# Side-chain substitutions in a minibinder for a dioxygenase ferredoxin

The starting design is a helical, 94-residue minibinder set against the ferredoxin subunit of a bacterial biphenyl dioxygenase.

Target: MALLTVAHVSELSPGEARAVEVGGRAIALFRREEGWYAIDNTCPHRGCPLAEGEVEKFLVTCPCHGSQFDIRTGAVVMPPALAPVRPYRVVVQGEDVQIEVP

Starting design: PFEAFEILDQDTDTAEGRTLSRVMRAFSRAVREGRIEGNRALGEEAVRELSAVGIDVAALVRELRELSEITRANPELSRLFRLSADLLDSVLAQ

Co-folded model of the target and the binder:
């Protein structure tokens, strides 16, 4: 496991999300009032980008067919996706936002 | 095969797909808020909307129950399917 810097804290405000490439992985990074969250960016249904989805509380809605995932755990909570996405640990060190990847 | 799942799986924007997605999203919200069980108004509106676009609601109930079983490893999704089926079924039984 490695911590890789993917953003500066000032680059996202609470409520914003961004797709990042880190460790060969496409990851959706979310900033919320409560902290930072990261999950696979690729919806397991048809591969649509979850970073472009709308977030309510902790649920992101995939922009393509409306699958929903909990950004804290990667749990799938709304079809047509029937599988979860991988969650990633986010660490803020000073001004650096880091994601832990295998 | 699951006809309801295939409707949601479509890349083409259809009245059936938009309606089923909206209904399932409303059910998902109701589950999260603890207000799906016994919510007759929600169930009646769903049956009305789904029927209006030609979705066989009785067939949908059967598919949701099967989806609940095959998604047991994903308990939040499985619970959504089960409670959605229960609500729709309760409306159809009257």
């Amino acid at each position: 496991m490695a911590l890789l810097t993917v953003a500066h804290v000032s680059e996202l405000s609470p409520g914003e999300a961004r797709a990042v490439e880190v460790g060969g992985r496409a990851i959706a990074l979310f900033r919320r009032e409560e902290g930072w969250y990261a999950i696979d960016n690729t919806c397991p249904h048809r591969g649509c980008p979850l970073a472009e989805g709308e977030v309510e509380k902790f649920l992101v809605t995939c922009p393509c067919h409306g699958s929903q995932f909990d950004i804290r755990t990667g749990a799938v909570v709304m079809p047509p996706a029937l599988a979860p996405v991988r969650p990633y640990r986010v660490v803020v060190q000073g001004e650096d936002v880091q994601i832990e990847v295998p | 095969p699951f006809e309801a799942f295939e409707i949601l799986d479509q890349d083409t924007d259809t009245a059936e797909g938009r309606t089923l997605s909206r209904v399932m999203r409303a059910f998902s919200r109701a589950v999260r808020e603890g207000r799906i069980e016994g919510n007759r108004a929600l169930g009646e509106e769903a049956v009305r909307e789904l029927s209006a676009v030609g979705i066989d609601v009785a067939a949908l109930v059967r598919e949701l129950r099967e989806l609940s079983e095959i998604t047991r490893a994903n308990p939040e999704l499985s619970r959504l399917f089960r409670l959605s089926a229960d609500l729709l079924d309760s409306v159809l039984a009257q």

Binder residues F5 and L8 (helix 1), M24 (helix 2), and L77, L80 and F81 (helix 5) cover a largely nonpolar target stretch from V76 to L82, helped by binder N74 and E76. Binder D9 and D11 make polar contacts with the target's H45, R46 and H65 patch, while binder R29 pairs with target E56 and binder R32 rests on target L59.

All structures and binding effects here come from computation, not measurement. Each round alters the current lead, the best design so far.

## Round 1: S21Q

What does a longer polar side chain do in helix 2?

Prediction: S21Q is expected to enhance affinity. Serine only grazes target M78, whereas glutamine hydrogen-bonds to the backbone of target H65. That reach apparently outweighs the loss of binder D9's backbone hydrogen bond and D11's salt bridge to target R46. This variant becomes the current lead.

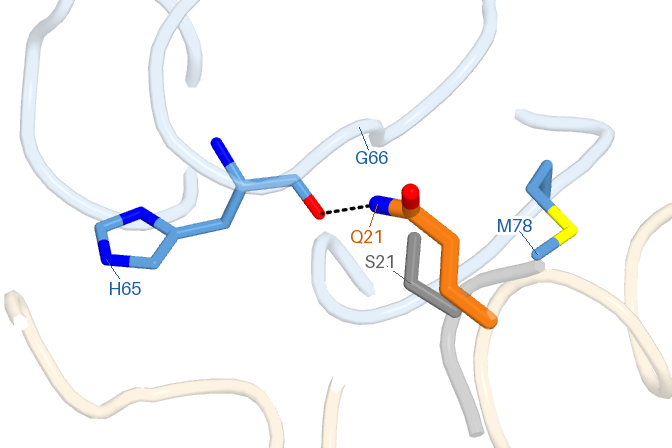
S21Q, with the old side chain gray, the new one orange, and target H65, G66 and M78 blue. The close-ups each come from a single predicted structure, whose polar contacts are dashed; the discussion ignores those that don't recur across predictions.

## Round 2: D11H/M24V/F81W

How do a loop histidine, a shorter helix 2 residue and a larger helix 5 ring combine?

Prediction: Affinity is expected to fall sharply. Binder M24 and F81 originally cover target M78, P79 and L82. The variant cannot be placed reliably, and no substitution can be singled out.

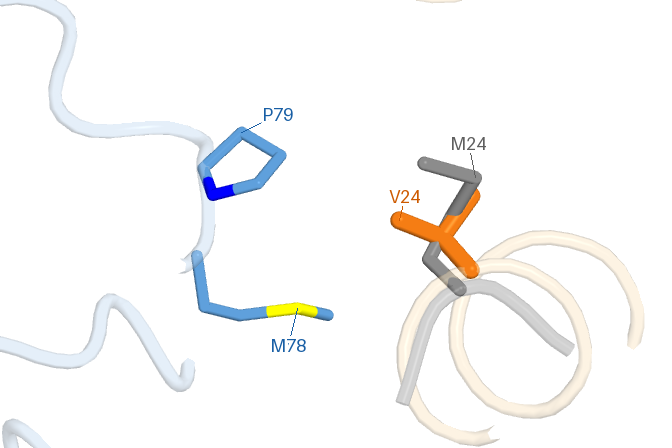
M24V beside target M78 and P79.

## Round 3: D9L

What if helix 1 trades an acid for leucine?

Prediction: D9L is expected to reduce affinity. Aspartate hydrogen-bonds to target H45 and forms a salt bridge with target R46. Leucine lies against target H45 and P80, probably poor compensation for those polar bonds.

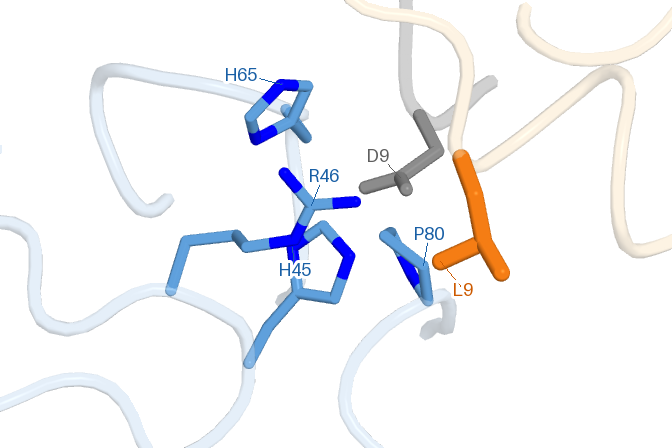
D9L with target H45, R46, H65 and P80.

## Round 4: N74Q/S84A/L92E

What follows from lengthening a loop amide and changing helix 5?

Prediction: Affinity is expected to hold steady, so the current lead stays. Binder Q74 still touches target V76 but trades a backbone hydrogen bond at target L82 for contact with P84. Binder R29 gains a salt bridge to target E56; binder positions 84 and 92 make no lasting contact.

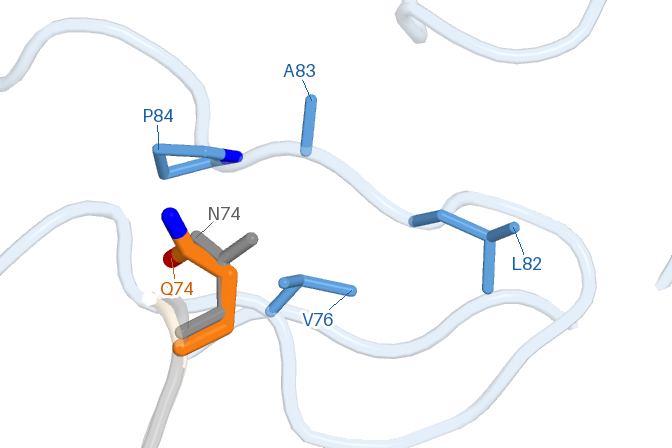
N74Q near target V76, L82, A83 and P84.

## Round 5: D9Y

How does tyrosine fare in place of the helix 1 aspartate?

Prediction: D9Y is expected to reduce affinity greatly. The ring meets target P80, but the bonds to target H45 and R46 disappear. As with leucine, the missing carboxylate is a likely cause.

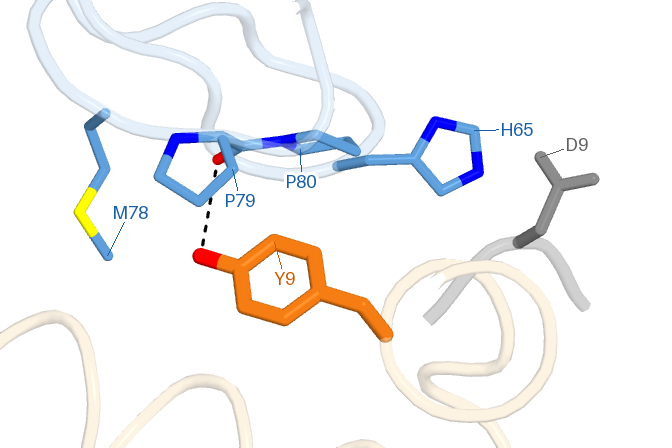
D9Y with target H65, M78, P79 and P80, the old binder overlaid on the new pose.

## Round 6: R29H/L67D/F81M

What happens when helices 2, 4 and 5 change together?

Prediction: A large reduction in affinity is expected, and no dependable pose emerges. Binder R29 only brushes target E56 beforehand. Removing the binder's F81 ring and adding an acid near nonpolar target L82 could both contribute.

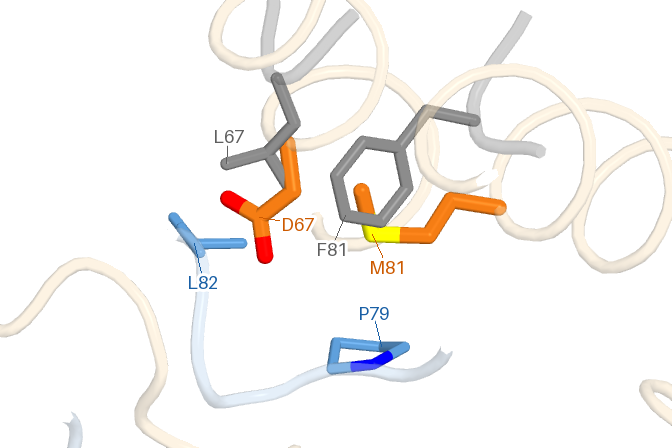
F81M and L67D beside target P79 and L82.

## Round 7: F5L

What does a smaller hydrophobic residue do in helix 1?

Prediction: F5L is expected to enhance affinity greatly. Phenylalanine touches target P79 and P80; leucine touches P80 and L82. Binder L8 also gains target P80, and binder L80 gains target M78, suggesting that less bulk lets neighbours settle closer. F5L joins S21Q in the current lead.

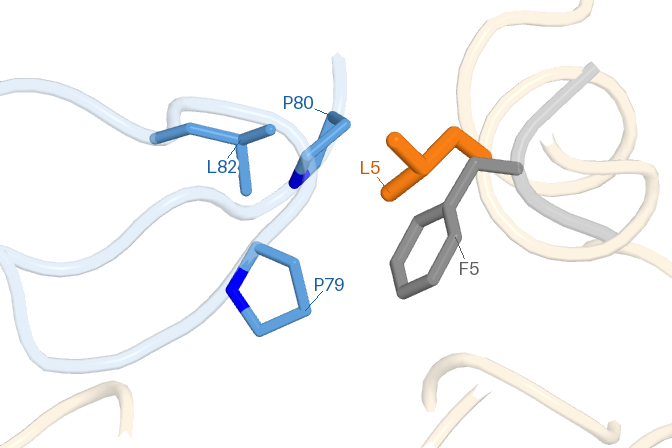
F5L against target P79, P80 and L82.

## Round 8: D11G

What if this loop position loses its side chain?

Prediction: Little change in affinity is expected. Glycine gives up a hydrogen bond to target H65, which therefore seems dispensable. Elsewhere, binder S28 gains one to target Q68, and binder T71 leaves target L82. The current lead stands.

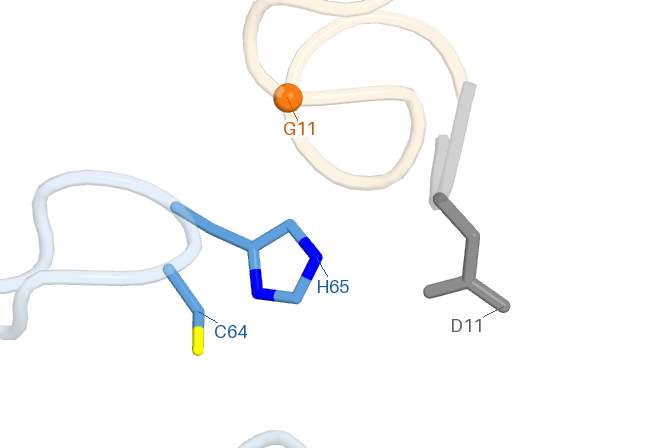
D11G near target C64 and H65, the old binder overlaid on the new pose.

## Round 9: L8T/Q21T/F81W

How do two threonines and a tryptophan fare at the interface?

Prediction: Together they are expected to reduce affinity severely, with no trustworthy pose. Short threonines may miss binder L8's packing against target P79 and P80 and binder Q21's bond to target H65, but the larger ring could also matter.

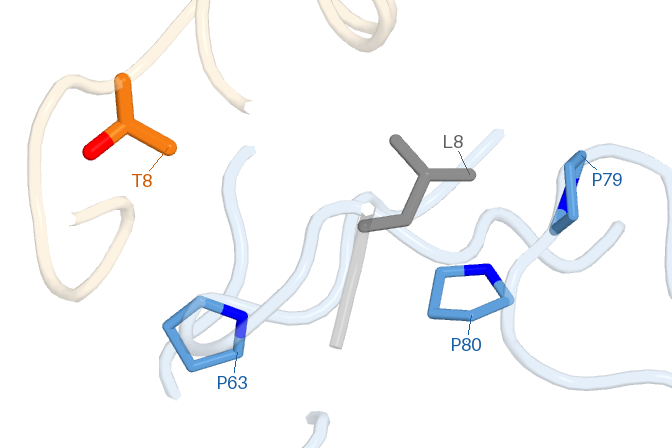
L8T with target P63, P79 and P80, overlaid on the earlier pose.

## Round 10: R25A

What does trimming a helix 2 arginine do?

Prediction: Much lower affinity is expected, although both residues touch target M78. Binder L8 loses target P79 and P80, and binder D9 loses its backbone hydrogen bond to target H65, while binder T12 and S28 gain contacts. Arginine may help maintain the binder's seating.

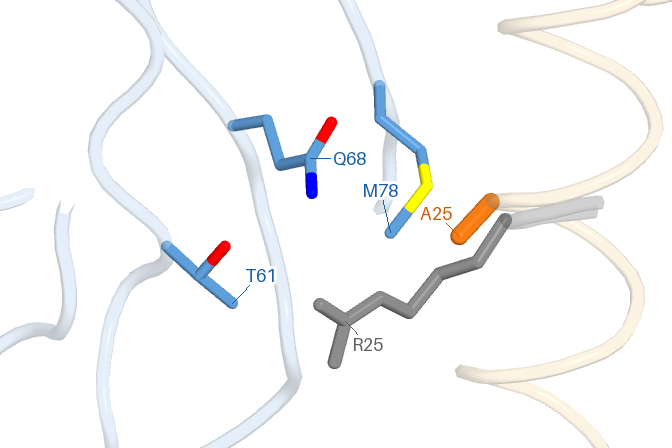
R25A beside target T61, Q68 and M78.

## Round 11: Q21R/G38D/I70R

How do added charges affect the design?

Prediction: Affinity is expected to stay similar, and the substitutions are not kept. Binder R21 preserves the hydrogen bond to target H65's backbone, suggesting that either long donor serves. Binder positions 38 (loop) and 70 (helix 4) have no persistent target contact.

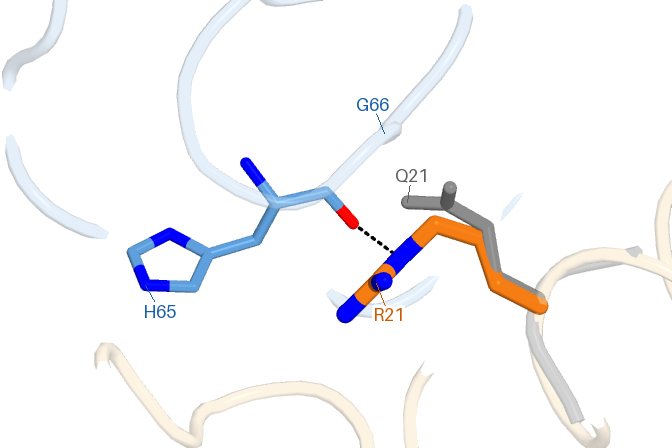
Q21R with target H65 and G66.

## Round 12: Q21A/L42F/F81Y

What comes of an alanine alongside two aromatic substitutions?

Prediction: This set is expected to reduce affinity markedly, leaving placement uncertain. Alanine cannot supply glutamine's bond to target H65, and tyrosine adds a hydroxyl to the ring facing target P79 and L82. Either could hurt; binder L42, in helix 3, has no steady contact to lose.

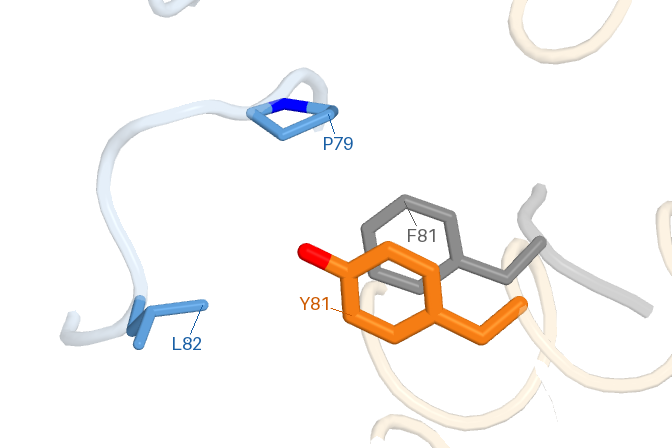
F81Y beside target P79 and L82.

## Round 13: Q10I/D11K/L77I

What do two isoleucines and a charge reversal bring?

Prediction: A steep drop in affinity is expected, without a reliable pose. Binder Q10 and D11 originally lie by target H65, and binder L77 against target V76, M78 and L82. Altered branching or the positive charge might disturb these patches.

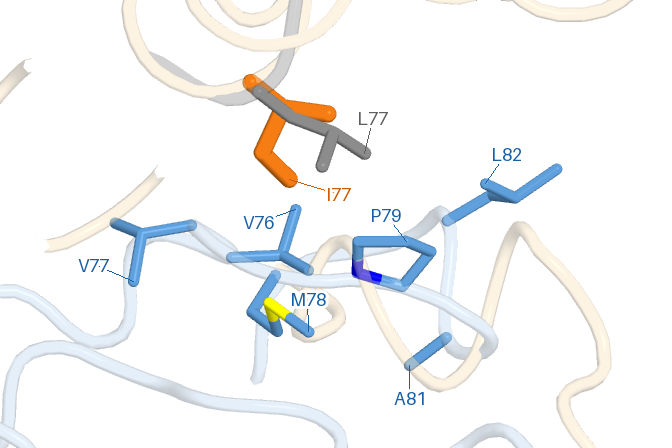
L77I with target V76, M78 and L82, overlaid on the earlier pose.

## Round 14: E76I/L77K/F81Y

What if polarity is rearranged along helix 5?

Prediction: The combination is expected to reduce affinity strongly, and no convincing pose forms. E76I removes a like charge near target D70, but L77K puts a charge where the binder meets nonpolar target V76, M78 and L82. That is plausibly costly, though F81Y may contribute.

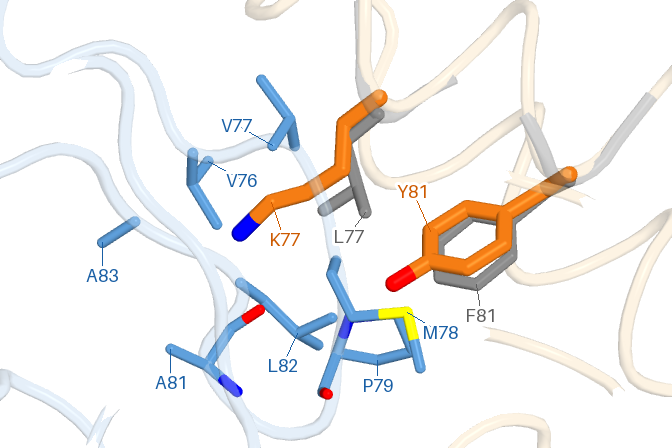
L77K and F81Y near target V76, M78, P79 and L82.

## Round 15: T14S/L77Y/F81Y

How do paired helix 5 tyrosines and a loop serine fare?

Prediction: Far weaker affinity is expected, with the pose unresolved. Binder T14 has no steady target contact, so suspicion falls on the added bulk and hydroxyls facing the target's nonpolar stretch.

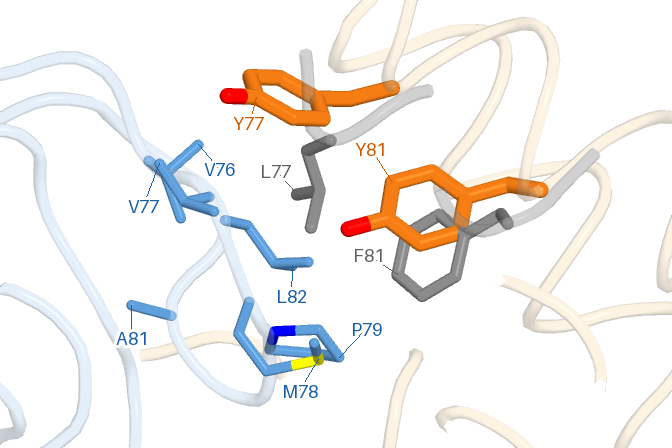
L77Y and F81Y with target V76, M78, P79 and L82.

## Round 16: L8M/D11E/L77F

What happens when side chains lengthen but keep their character?

Prediction: These substitutions are expected to reduce affinity greatly. Binder M8 retains target P79 and P80, while binder E11 touches target H65 without the hydrogen bond. Binder F77 adds target V77 and P79, yet binder N74 and E76 lose their hold on target V76, V77 and L82. The ring may displace its neighbours.

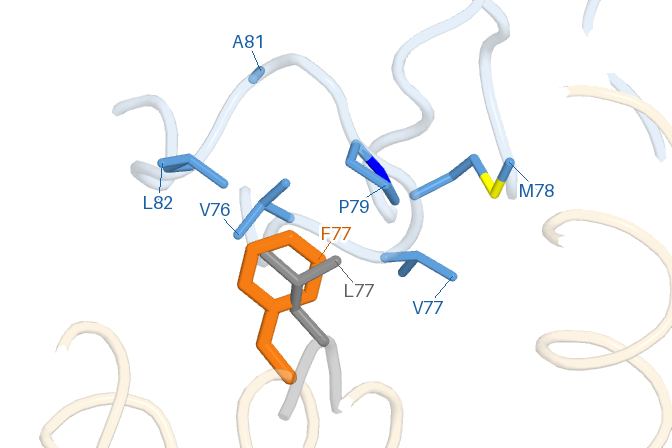
L77F among target V76, V77, M78, P79 and L82.

## Round 17: L80F

What does a ring do at this helix 5 position?

Prediction: L80F is expected to reduce affinity sharply. Leucine rests on target M78, whereas the variant has no dependable placement. Phenylalanine may be too bulky here.

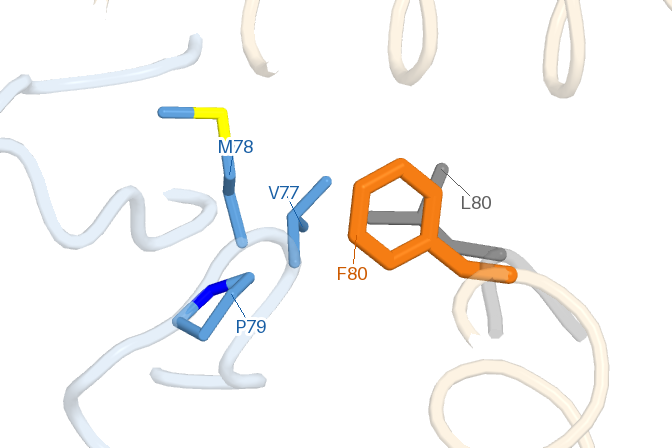
L80F beside target V77, M78 and P79.

## Round 18: D11G/N74L/E76F

How does the loop glycine combine with hydrophobic residues around the start of helix 5?

Prediction: The trio is expected to enhance affinity. Binder L74 trades asparagine's contact with target V76 and backbone bond to L82 for packing against target L82 and P84. Binder F76 keeps target V77 and removes the like charge near target D70. Binder S28 gains a bond to target V77's backbone, while binder L5 and T71 lose target L82, and binder L80 loses target M78.

D11G, which drops the bond to target H65, is neutral alone, so the other two probably supply the gain. All three enter the current lead.

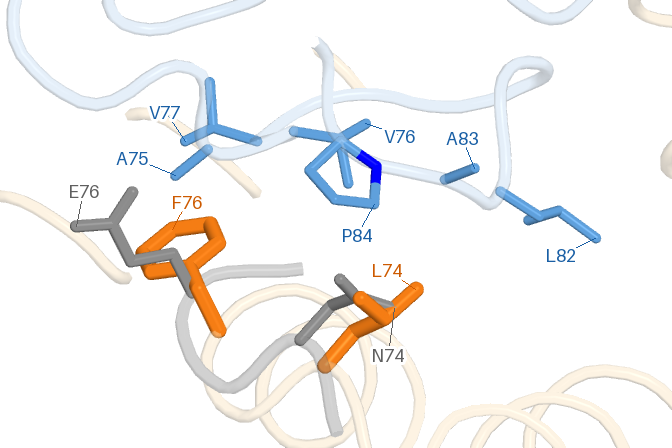
N74L and E76F with target V76, V77, L82 and P84.

## Round 19: M24Y

What if tyrosine replaces the helix 2 methionine?

Prediction: Affinity is expected to fall steeply. Tyrosine keeps target M78 and adds P79, and binder L74 gains target V76, so the contacts do not explain the loss. Methionine stays.

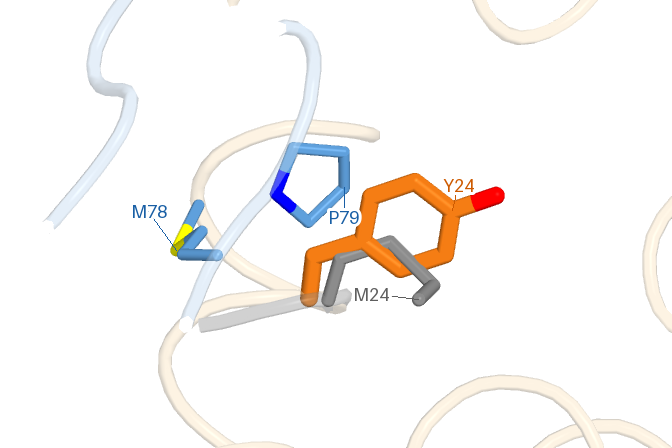
M24Y against target M78 and P79.

## What this target wants from a binder

The best design overall carries F5L/D11G/S21Q/N74L/E76F and is expected to have much higher affinity than the start.

Final design: PFEALEILDQGTDTAEGRTLQRVMRAFSRAVREGRIEGNRALGEEAVRELSAVGIDVAALVRELRELSEITRALPFLSRLFRLSADLLDSVLAQ

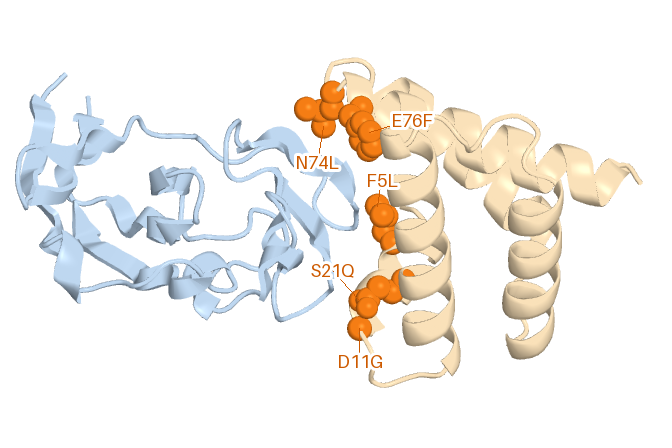
The final complex, with the target pale blue, the binder pale orange and the side chains that differ from the start as orange spheres.

The predictions favor closely fitted hydrophobic cover over target V76 to P84: leucines at binder positions 5, 8 and 77, methionine at 24 and phenylalanine at 81, with L74 and F76 supported as a pair. Evidence for positions 8, 77 and 81 comes only from combined substitutions.

Around that core, they favor an acid at binder position 9 for target H45 and R46, a long hydrogen-bond donor at 21 for target H65's backbone, and arginine at 25. Binder position 11 tolerates glycine. They disfavor losing the acid at 9, trimming 25 to alanine, and placing aromatic rings at 5, 24, 80 and probably 77, even where a ring touches more of the target.